Student: The target is small ribosomal subunit protein uS11 from Kosmotoga olearia: MARNRSSRTKKRKKLNIDRGVVHIKSTFNNTIITLSDLDGNTILWASGGTVGYSGSKKSTPYAAQLAADKIAKEALKLGLTRVSIEVKGPGAGREAAIRTIQAAGLVVDSIKDITPIPHNGCRPRRRRRV

The starting nanobody, numbered sequentially along its chain, is: EVQLVESGGGLVQPGGSLTLSCAASGFTVSDYDSAWYRQAPGKKRELVAGILEDGSTFYMDSVKGRFTISRDNAKNSVYLQMNSLRAEDTAVYYCATQIEDPGSPGGVLVILWGQGTLVTVSS

In silico complex, binder last:
């Protein structure tokens, strides 16, 4: 248990660093929402199935909204007050998830889209067309 | 006392296969969402595959088509079948289940982690 479970994480919480990262992965089968700390260690996850939906209903904006609400509520219970949001994938639920995180009372420091055309500083040279 | 115990890690050649097992005790694993994570040397722990309470599964792109997560409710266990293994699959693999913390009001979810099993893919 090398990283995630170390006393170093608890010391950061003791210093009143109560920030996290919400990772929204939107696929055509599901929207998966992961809460992590600033070091990238996973704290919790939720998906359309976690909130009681199955099959294609897992990818609906409403299922994404419910999963995001669950993540935000759990983050607040854990003492987080601020998050950054990272979004990946083209699914229909990503905007609903983002809006839900904002509405739940967490301060959103940033929103970054890391879908397969990353604009976060890695700029590949155009290698070939289509 | 709730716990997860992984087994099945080891040394395997590229292209080989390995099955990881995760035995749950103290709770019914099929009542919760479970996942496998892995942590390669010098990297952050990353999600690999998950299996939800309802039995549906999801996979990260790096393992899709090569790994299969499954659950055997009679054995109260979660499995990861790893095929077509590559050097980049070398990592410590962790089983994880999201359970309700019985000591917290409101049923706060926490992740129960196993202690990990090492998989080395090398010639």
């Amino acid at each position: 248990m090398a990283r995630n479970r170390s006393s170093r994480t608890k010391k950061r919480k003791k210093l009143n660093i109560d920030r996290g990262v919400v990772h929204i992965k939107s696929t055509f089968n599901n929207t998966i929402i992961t809460l992590s700390d600033l070091d990238g260690n996973t704290i919790l996850w939720a998906s359309g199935g976690t909130v009681g939906y199955s099959g294609s209903k897992k990818s609906t904006p409403y299922a994404a909204q419910l999963a995001a609400d669950k993540i935000a509520k759990e983050a607040l219970k854990l003492g987080l007050t601020r998050v950054s949001i990272e979004v990946k994938g083209p699914g229909a639920g990503r905007e609903a998830a983002i809006r839900t995180i904002q509405a739940a009372g967490l301060v959103v420091d940033s929103i970054k889209d890391i879908t397969p055309i990353p604009h976060n500083g890695c700029r590949p040279r155009r290698r070939r067309r289509v | 006392e709730v716990q997860l115990v992984e087994s099945g890690g080891g040394l395997v050649q590229p292209g080989g296969s390995l099955t990881l097992s995760c035995a749950a005790s103290g709770f019914t694993v099929s009542d919760y969402d479970s996942a496998w994570y892995r942590q390669a040397p010098g990297k952050k722990r990353e999600l690999v595959a998950g299996i939800l309470e309802d039995g549906s599964t999801f996979y990260m792109d790096s393992v899709k088509g090569r790994f299969t997560i499954s659950r055997d409710n009679a054995k109260n266990s979660v499995y990861l079948q790893m095929n077509s293994l590559r050097a980049e699959d070398t990592a410590v693999y962790y089983c994880a289940t999201q359970i309700e913390d019985p000591g917290s009001p409101g049923g706060v979810l926490v992740i129960l982690w196993g202690q990990g099993t090492l998989v080395t893919v090398s010639s």

Tutor: Every verdict on binding here, like every structure, comes from prediction rather than measurement.

Student: The binder's Asp54 in CDR2 forms a salt bridge with target Lys58, and its Leu109 in CDR3 rests against target Lys70 and Glu74. Does Asp54Tyr with Leu109Lys weaken or strengthen predicted binding?

Tutor: It weakens it, and no reliable pose emerges. Losing a charge pair while placing a lysine near target Lys70 may explain why.

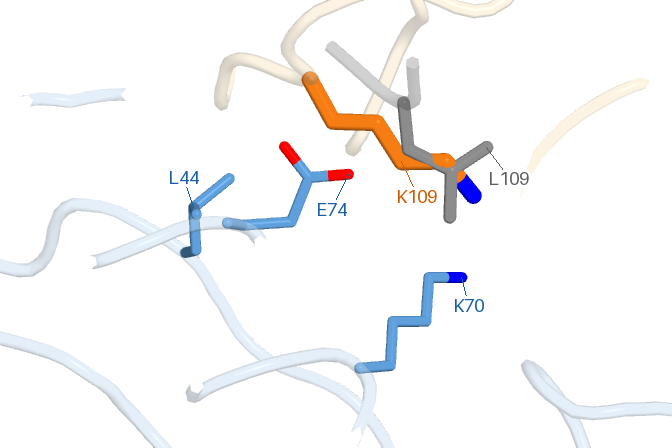
Leu109Lys is shown near target Leu44, Lys70 and Glu74, with the old side chain gray, the new one orange and target residues blue. Here and below, any dashes link polar atoms that lie close in one sampled model; a bond that most other predictions lack is treated as absent in the text.

Student: Binder Leu52 in CDR2 only brushes target Asn30, Ser47, Gly49 and Lys58. Is a mutant combining Leu52Lys, Asp54Trp and Leu109Gln expected to bind worse?

Tutor: Yes, worse. Its placement is uncertain, but it again removes the acidic partner of target Lys58 and adds a positive charge nearby.

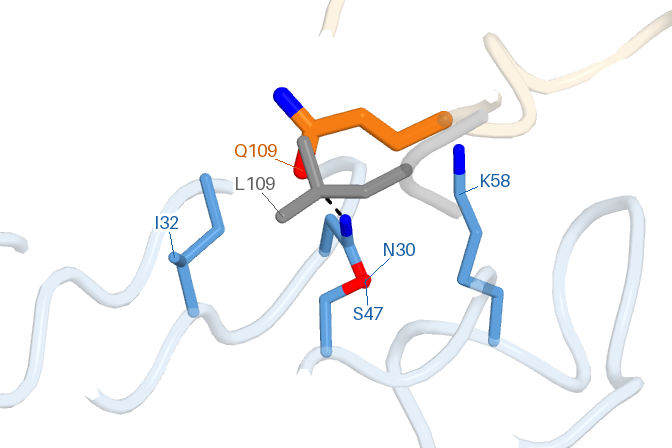
Leu109Gln is shown with target Asn30, Ile32, Ser47 and Lys58.

Student: In CDR3, Gly106 has no lasting contact and Gly107 grazes target Glu74. Would Gly106Gln, Gly107His and Leu109Asn tighten or loosen the modelled grip?

Tutor: Neither, likely, so the starting design remains the current lead. There is no dependable pose to explain this, but Leu109 seems replaceable in this combination.

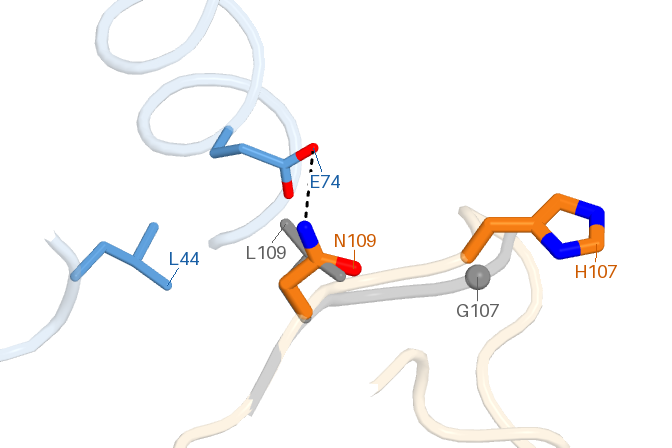
Leu109Asn and Gly107His are shown with target Leu44 and Glu74.

Student: Also in CDR3, Glu100 makes no steady contact, Val108 leans on target Lys77, and Val110 skims target Leu44. Would Glu100Pro, Val108Ala and Val110Arg bind better or worse than the current lead?

Tutor: Far better, by prediction, and this mutant becomes the current lead. The binder shifts, and Ala108 meets both Lys77 and Leu78 on a target helix, while binder Ala96 leaves target Trp45. Neither Pro100 nor Arg110 holds a contact. Alanine may fit the helix more closely and proline may stiffen the loop, but their effects cannot be separated.

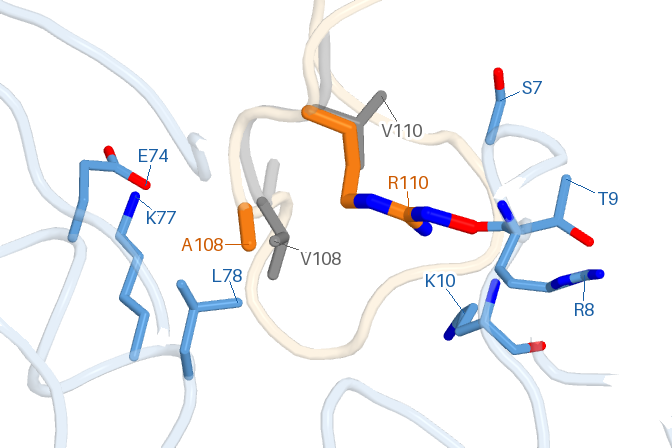
Val108Ala and Val110Arg are shown with target residues including Glu74, Lys77 and Leu78.

Student: Ser104 in CDR3 has no regular partner on the target. Is the Ser104Gln mutant predicted to be the better binder?

Tutor: No, predicted comparable. In a shifted pose, the glutamine hydrogen-bonds to the backbone of target Leu15 and touches target Leu78. These extra contacts bring no evident gain.

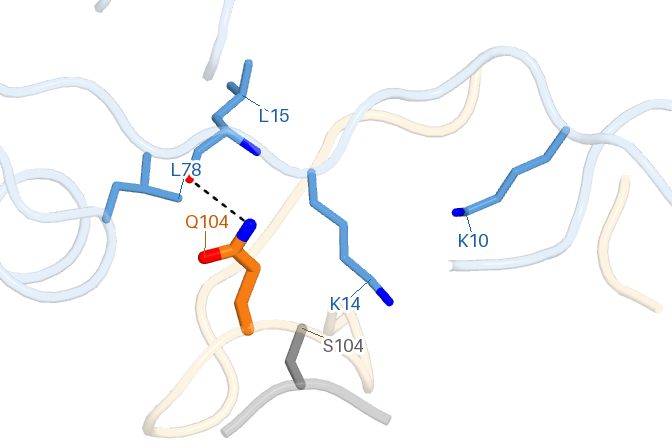
Ser104Gln is shown with target Lys10, Lys14, Leu15 and Leu78.

Student: Gln98 in CDR3 lies against target Leu44 and Trp45 and hydrogen-bonds to the Trp45 backbone. Binder Pro105 has no stable contact, and Gly106 now grazes target Lys77. Do Gln98Trp, Pro105Gln and Gly106Tyr weaken or strengthen predicted binding?

Tutor: They weaken it greatly, leaving no trustworthy pose. Tryptophan probably cannot reproduce the glutamine's bond to the target strand, though the other mutations may contribute.

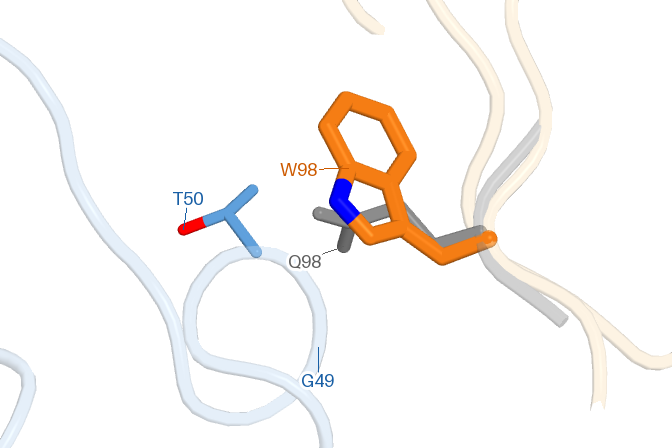
Gln98Trp is shown with target Gly49 and Thr50.

Student: Asp33 in CDR1 sits against target Trp45, binder Asp54 now just reaches target Thr50, and Asp101 in CDR3 holds no contact. Is the Asp33Ile, Asp54Asn, Asp101Trp mutant going to bind worse?

Tutor: Yes, far worse in the prediction, with no settled pose. It removes three negative charges from a binder facing a basic target and alters a neighbor of target Trp45. Either could matter.

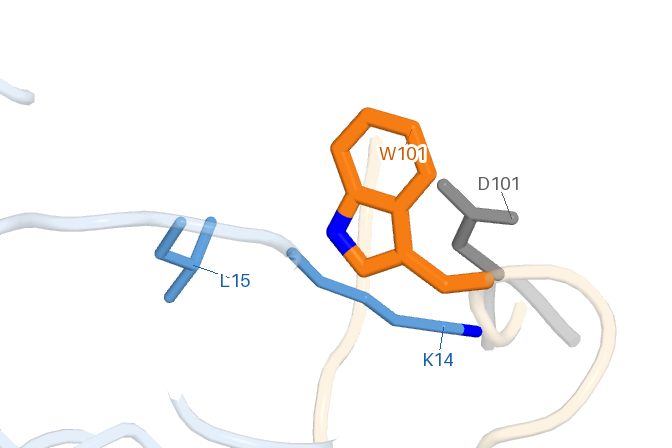
Asp101Trp is shown with target Lys14 and Leu15.

Student: Glu53 in CDR2 and Gly103 in CDR3 lack steady contacts, while binder Gly106 brushes target Lys77. Would Glu53Lys, Gly103Asp and Gly106Thr tighten or loosen the predicted grip?

Tutor: Neither, likely. Lys53 bonds to the backbone of target Thr50, Asp103 pairs with target Arg5, and Thr106 bonds to target Lys77. However, the binder moves, and its Tyr37, Phe58 and Met60 lose contact with target Trp45, Ser47 and Ile32, respectively. The gains and losses may cancel.

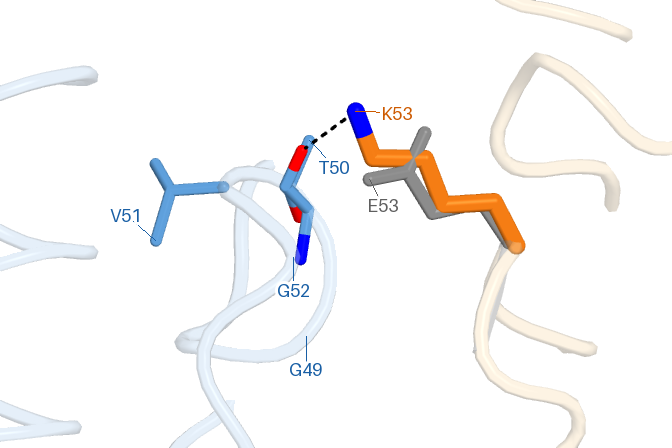
Glu53Lys is shown with target Gly49, Thr50, Val51 and Gly52.

Student: Would Gly103Asp alone, replacing that unengaged glycine, bind better or worse than the current lead?

Tutor: Worse, as modelled. The aspartate finds a salt bridge with target Lys10, but the pose changes and binder Phe58 leaves target Ile32. Glycine's flexibility may be worth more here than a charge pair.

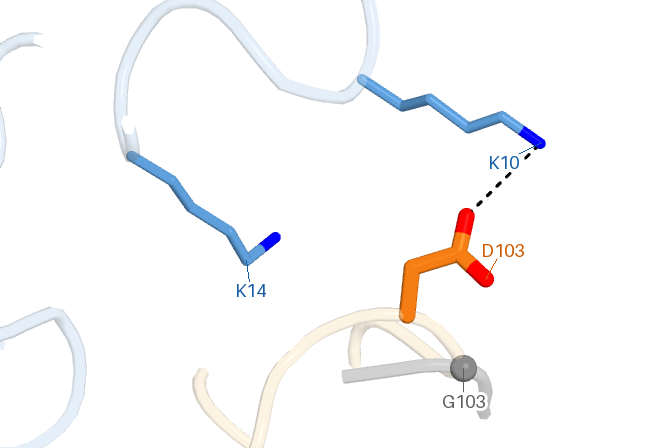
Gly103Asp is shown with target Lys10 and Lys14.

Student: Suppose Gly103Asp comes with Asp54Ser, replacing the aspartate that skims target Thr50. Is that mutant predicted to be the better binder?

Tutor: No, predicted worse. Neither new residue keeps a contact. As the binder shifts, its Tyr37 loses target Trp45 and its Ile111 loses target Ile43 and Leu44, so poorer hydrophobic packing is a plausible cause.

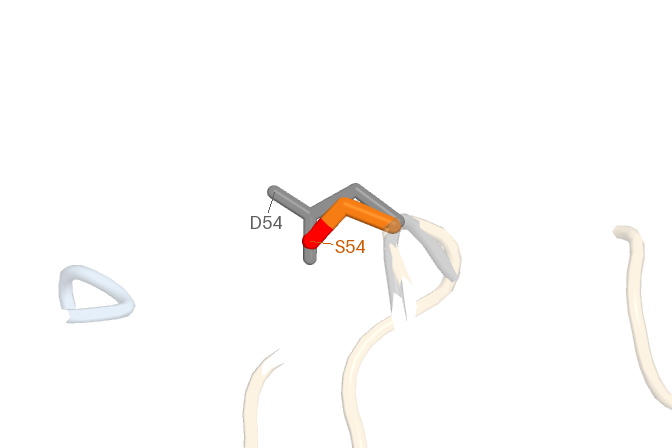
Asp54Ser is shown with no target residue close enough to draw.

Student: Ala96 in CDR3 originally touched target Trp45 but has no steady contact in the current lead. Does Ala96Phe weaken or strengthen computed binding?

Tutor: It weakens it sharply, and no convincing pose remains. A phenyl ring probably crowds the space where target Trp45 sits. A position without a contact does not necessarily have room to spare.

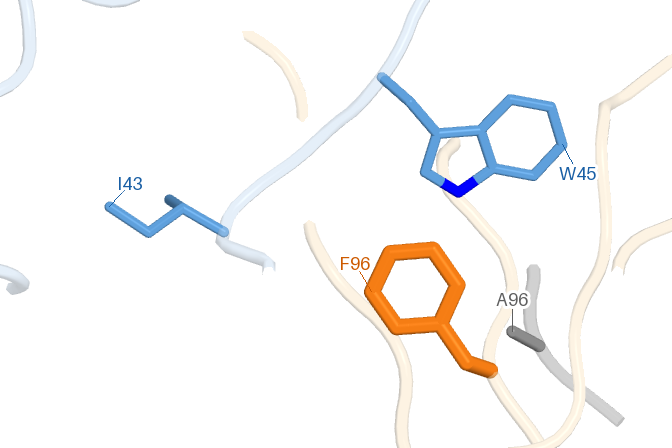
Ala96Phe is shown with target Ile43 and Trp45.

Student: Binder Gly106 only grazes target Lys77. Is the mutant with Gly106Thr alone going to bind worse?

Tutor: No, it is predicted slightly better and becomes the current lead. With a shift in pose, the threonine rests against target Lys77 and hydrogen-bonds to its backbone. Its hydroxyl and methyl groups seem suited to providing both contacts with little bulk.

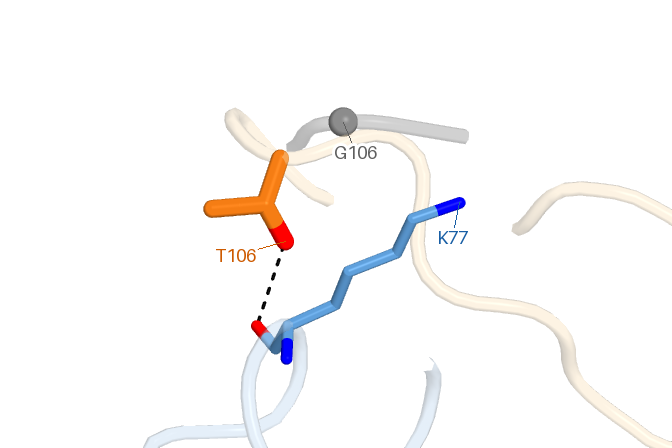
Gly106Thr is shown with target Lys77.

Student: Ser56 in CDR2 lightly touches target Gly48, Gly49, Val51, Gly52 and Lys58, while binder Gln98 still holds target Leu44 and Trp45. Would Ser56Trp with Gln98Ile tighten or loosen the modelled grip?

Tutor: Loosen it greatly, with no reliable pose. Isoleucine's side chain cannot make the glutamine's hydrogen bond. Both mutants replacing Gln98 fare badly, which suggests that it matters, although neither isolates it.

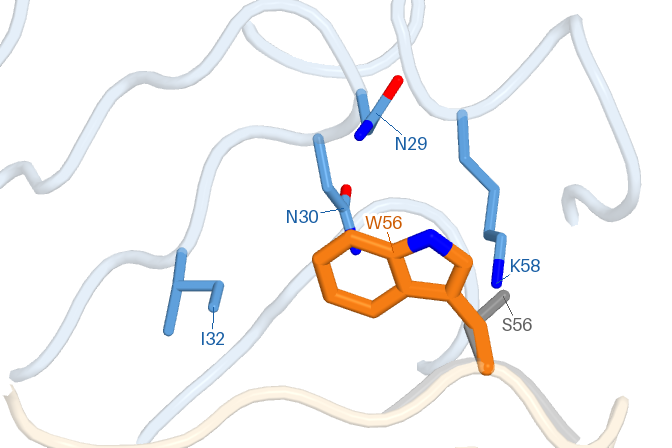
Ser56Trp is shown with target Asn29, Asn30, Ile32 and Lys58.

Student: Ala35 in CDR1 touches target Trp45, Thr57 in CDR2 bonds through its backbone to target Thr50, and binder Thr106 holds target Lys77. Would Ala35Met, Thr57Trp and Thr106Glu bind better or worse than the current lead?

Tutor: Worse, by prediction. Met35 still meets target Trp45, but Trp57 and Glu106 have no lasting contacts in the altered pose, and binder Ala108 leaves target Lys77 and Leu78. Releasing that helix may account for part of the loss.

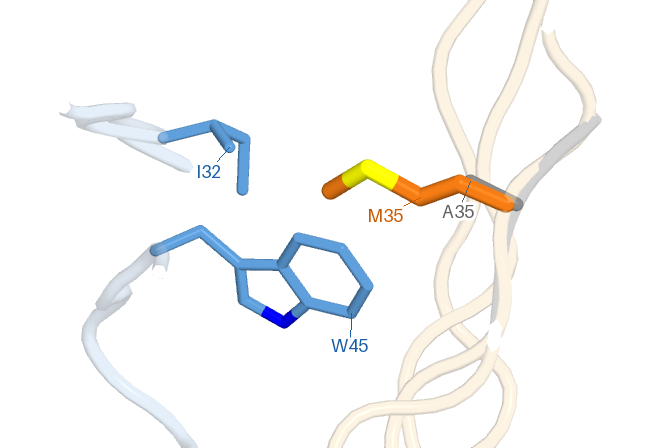
Ala35Met is shown with target Ile32 and Trp45.

Student: Binder Ser56 brushes the target loop around Val51, and Thr57 bonds to target Thr50. Is the Ser56Gly, Thr57Ile mutant predicted to be the better binder?

Tutor: No, predicted comparable. Gly56 grazes target Val51, and Ile57 keeps the backbone-to-backbone bond with target Thr50. That bond needs no threonine side chain, which may explain the tolerance.

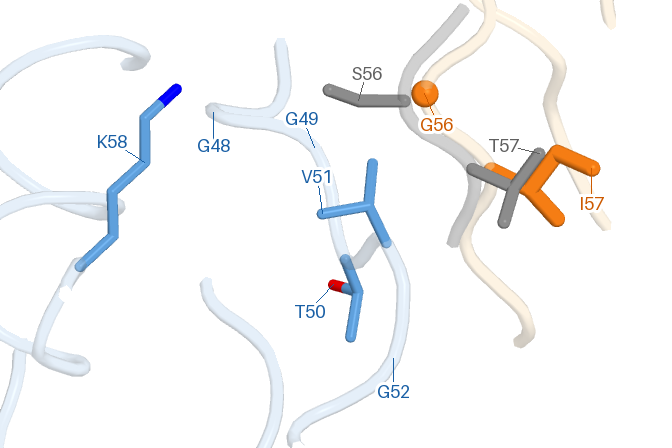
Thr57Ile and Ser56Gly are shown with target Gly48 through Gly52 and Lys58.

Student: Binder Leu52 rests on target Gly48, Thr106 holds target Lys77, and Leu109 touches target Leu44 and Glu74, bonding to the latter through its own backbone. Do Leu52Tyr, Thr106Gly and Leu109Ile weaken or strengthen predicted binding?

Tutor: Neither; it holds steady. The binder shifts, and Tyr52 reaches target Trp45 and hydrogen-bonds to target Ser47. Ile109 keeps target Glu74 but loses Leu44, and Gly106 scarcely reaches target Lys77. Gains in CDR2 may offset losses in CDR3.

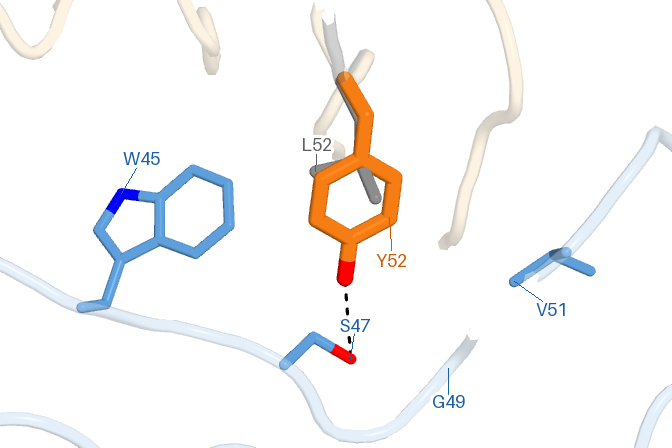
Leu52Tyr is shown with target Trp45, Ser47, Gly49 and Val51.

Student: With binder Leu52 against target Gly48 and Thr57 bonded to target Thr50, is the Leu52Asn, Thr57Pro mutant going to bind worse?

Tutor: No, it is predicted far better and becomes the current lead. Asn52 only brushes target Ser47 and Gly49, while Pro57 grazes target Asn30 and gives up the bonds to Thr50. The contacts do not explain the gain. Proline might fix CDR2 in a favorable shape, but that is conjecture.

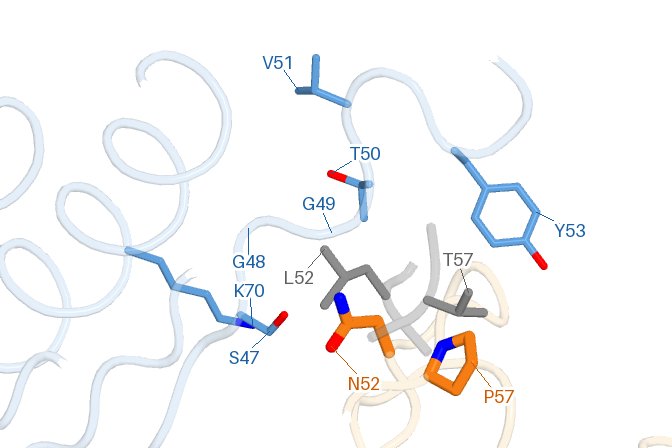
Leu52Asn and Thr57Pro are shown with target Ser47 through Val51, Tyr53 and Lys70.

Student: Binder Asn52 skims target Ser47 and Gly49, and Gly103 remains unengaged. Would Asn52Leu with Gly103Asp tighten or loosen the predicted grip?

Tutor: Probably loosen it, though this is uncertain. Leu52 makes only glancing contacts and Asp103 touches target Lys11, while binder Phe58 loses target Trp45 and binder Ile111 loses target Leu44. Since Gly103Asp is unfavorable alone in an earlier lead, the leucine cannot be singled out.

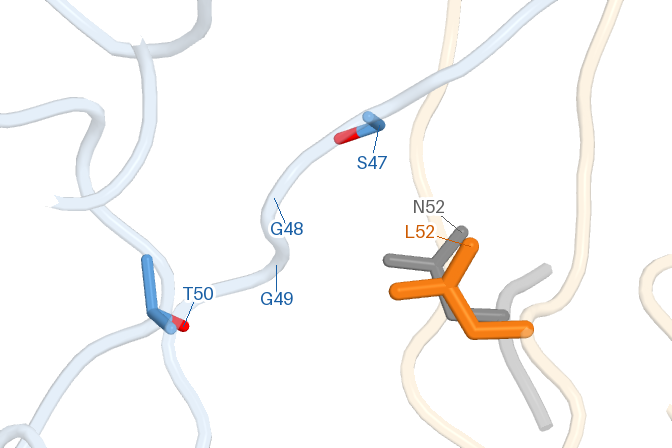
Asn52Leu is shown with target Ser47, Gly48, Gly49 and Thr50.

Student: In CDR3, Pro105 has no steady partner and Arg110 just reaches target Leu44. Would Pro105Met with Arg110Thr bind better or worse than the current lead?

Tutor: Neither; the prediction is about the same. Met105 stays unengaged and Thr110 only grazes target Leu44, so these side chains seem peripheral.

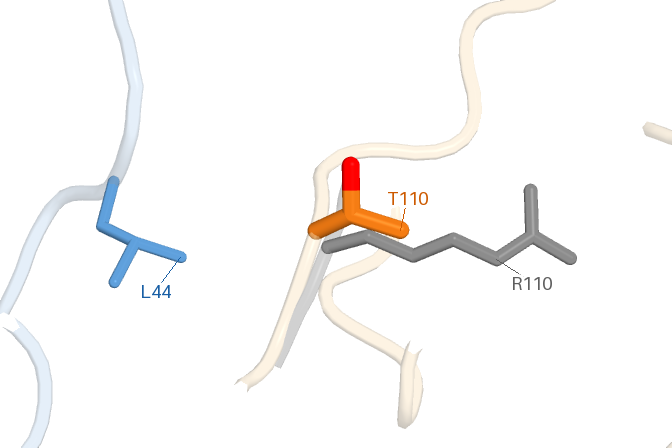
Arg110Thr is shown with target Leu44.

Student: Which design comes out best overall?

Tutor: The one carrying Leu52Asn, Thr57Pro, Glu100Pro, Gly106Thr, Val108Ala and Val110Arg. It has a confidently modelled interface and is predicted to bind far better than the start: EVQLVESGGGLVQPGGSLTLSCAASGFTVSDYDSAWYRQAPGKKRELVAGINEDGSPFYMDSVKGRFTISRDNAKNSVYLQMNSLRAEDTAVYYCATQIPDPGSPTGALRILWGQGTLVTVSS

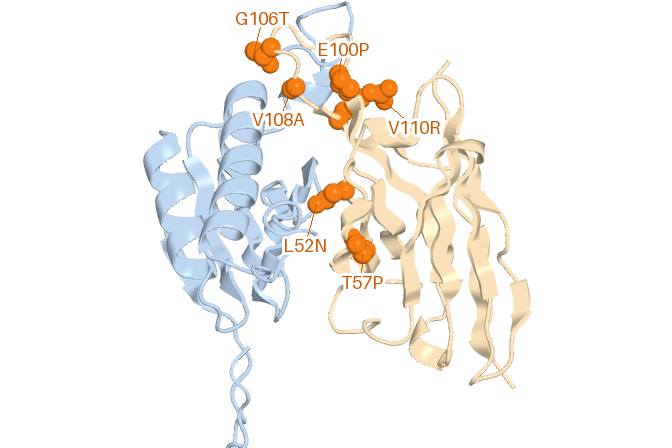
The whole final complex is shown with the target pale blue, the binder pale orange and the side chains that differ from the start as orange spheres.

Student: What does this target want from a binder?

Tutor: The predictions favor a close fit around target Trp45, supplied by binder Asp33, Ala35, Tyr37, Phe58, Ala96 and Gln98. That means aromatic rings at 37 and 58, small side chains at 35 and especially 96, and a glutamine at 98 to bond to the target backbone. Hydrophobic Ile111 covers target Ile43 through Trp45, and Met60 covers target Ile32. Binder Asp33 and Asp61 add salt bridges to target Lys70 and Lys25, respectively.

Along the target helix, they favor threonine at binder position 106 against Lys77, alanine at 108 against Lys77 and Leu78, and a backbone bond from 109 to Glu74. Prolines at binder positions 57 and 100 accompany the large predicted gains, though neither appears as a lone mutation.

They argue against bulk at binder position 96 and aspartate at 103, and less directly against replacing Gln98, Asp33 or Asp54. They do not favor new polar contacts at the edge when these cost packing on the target's strands.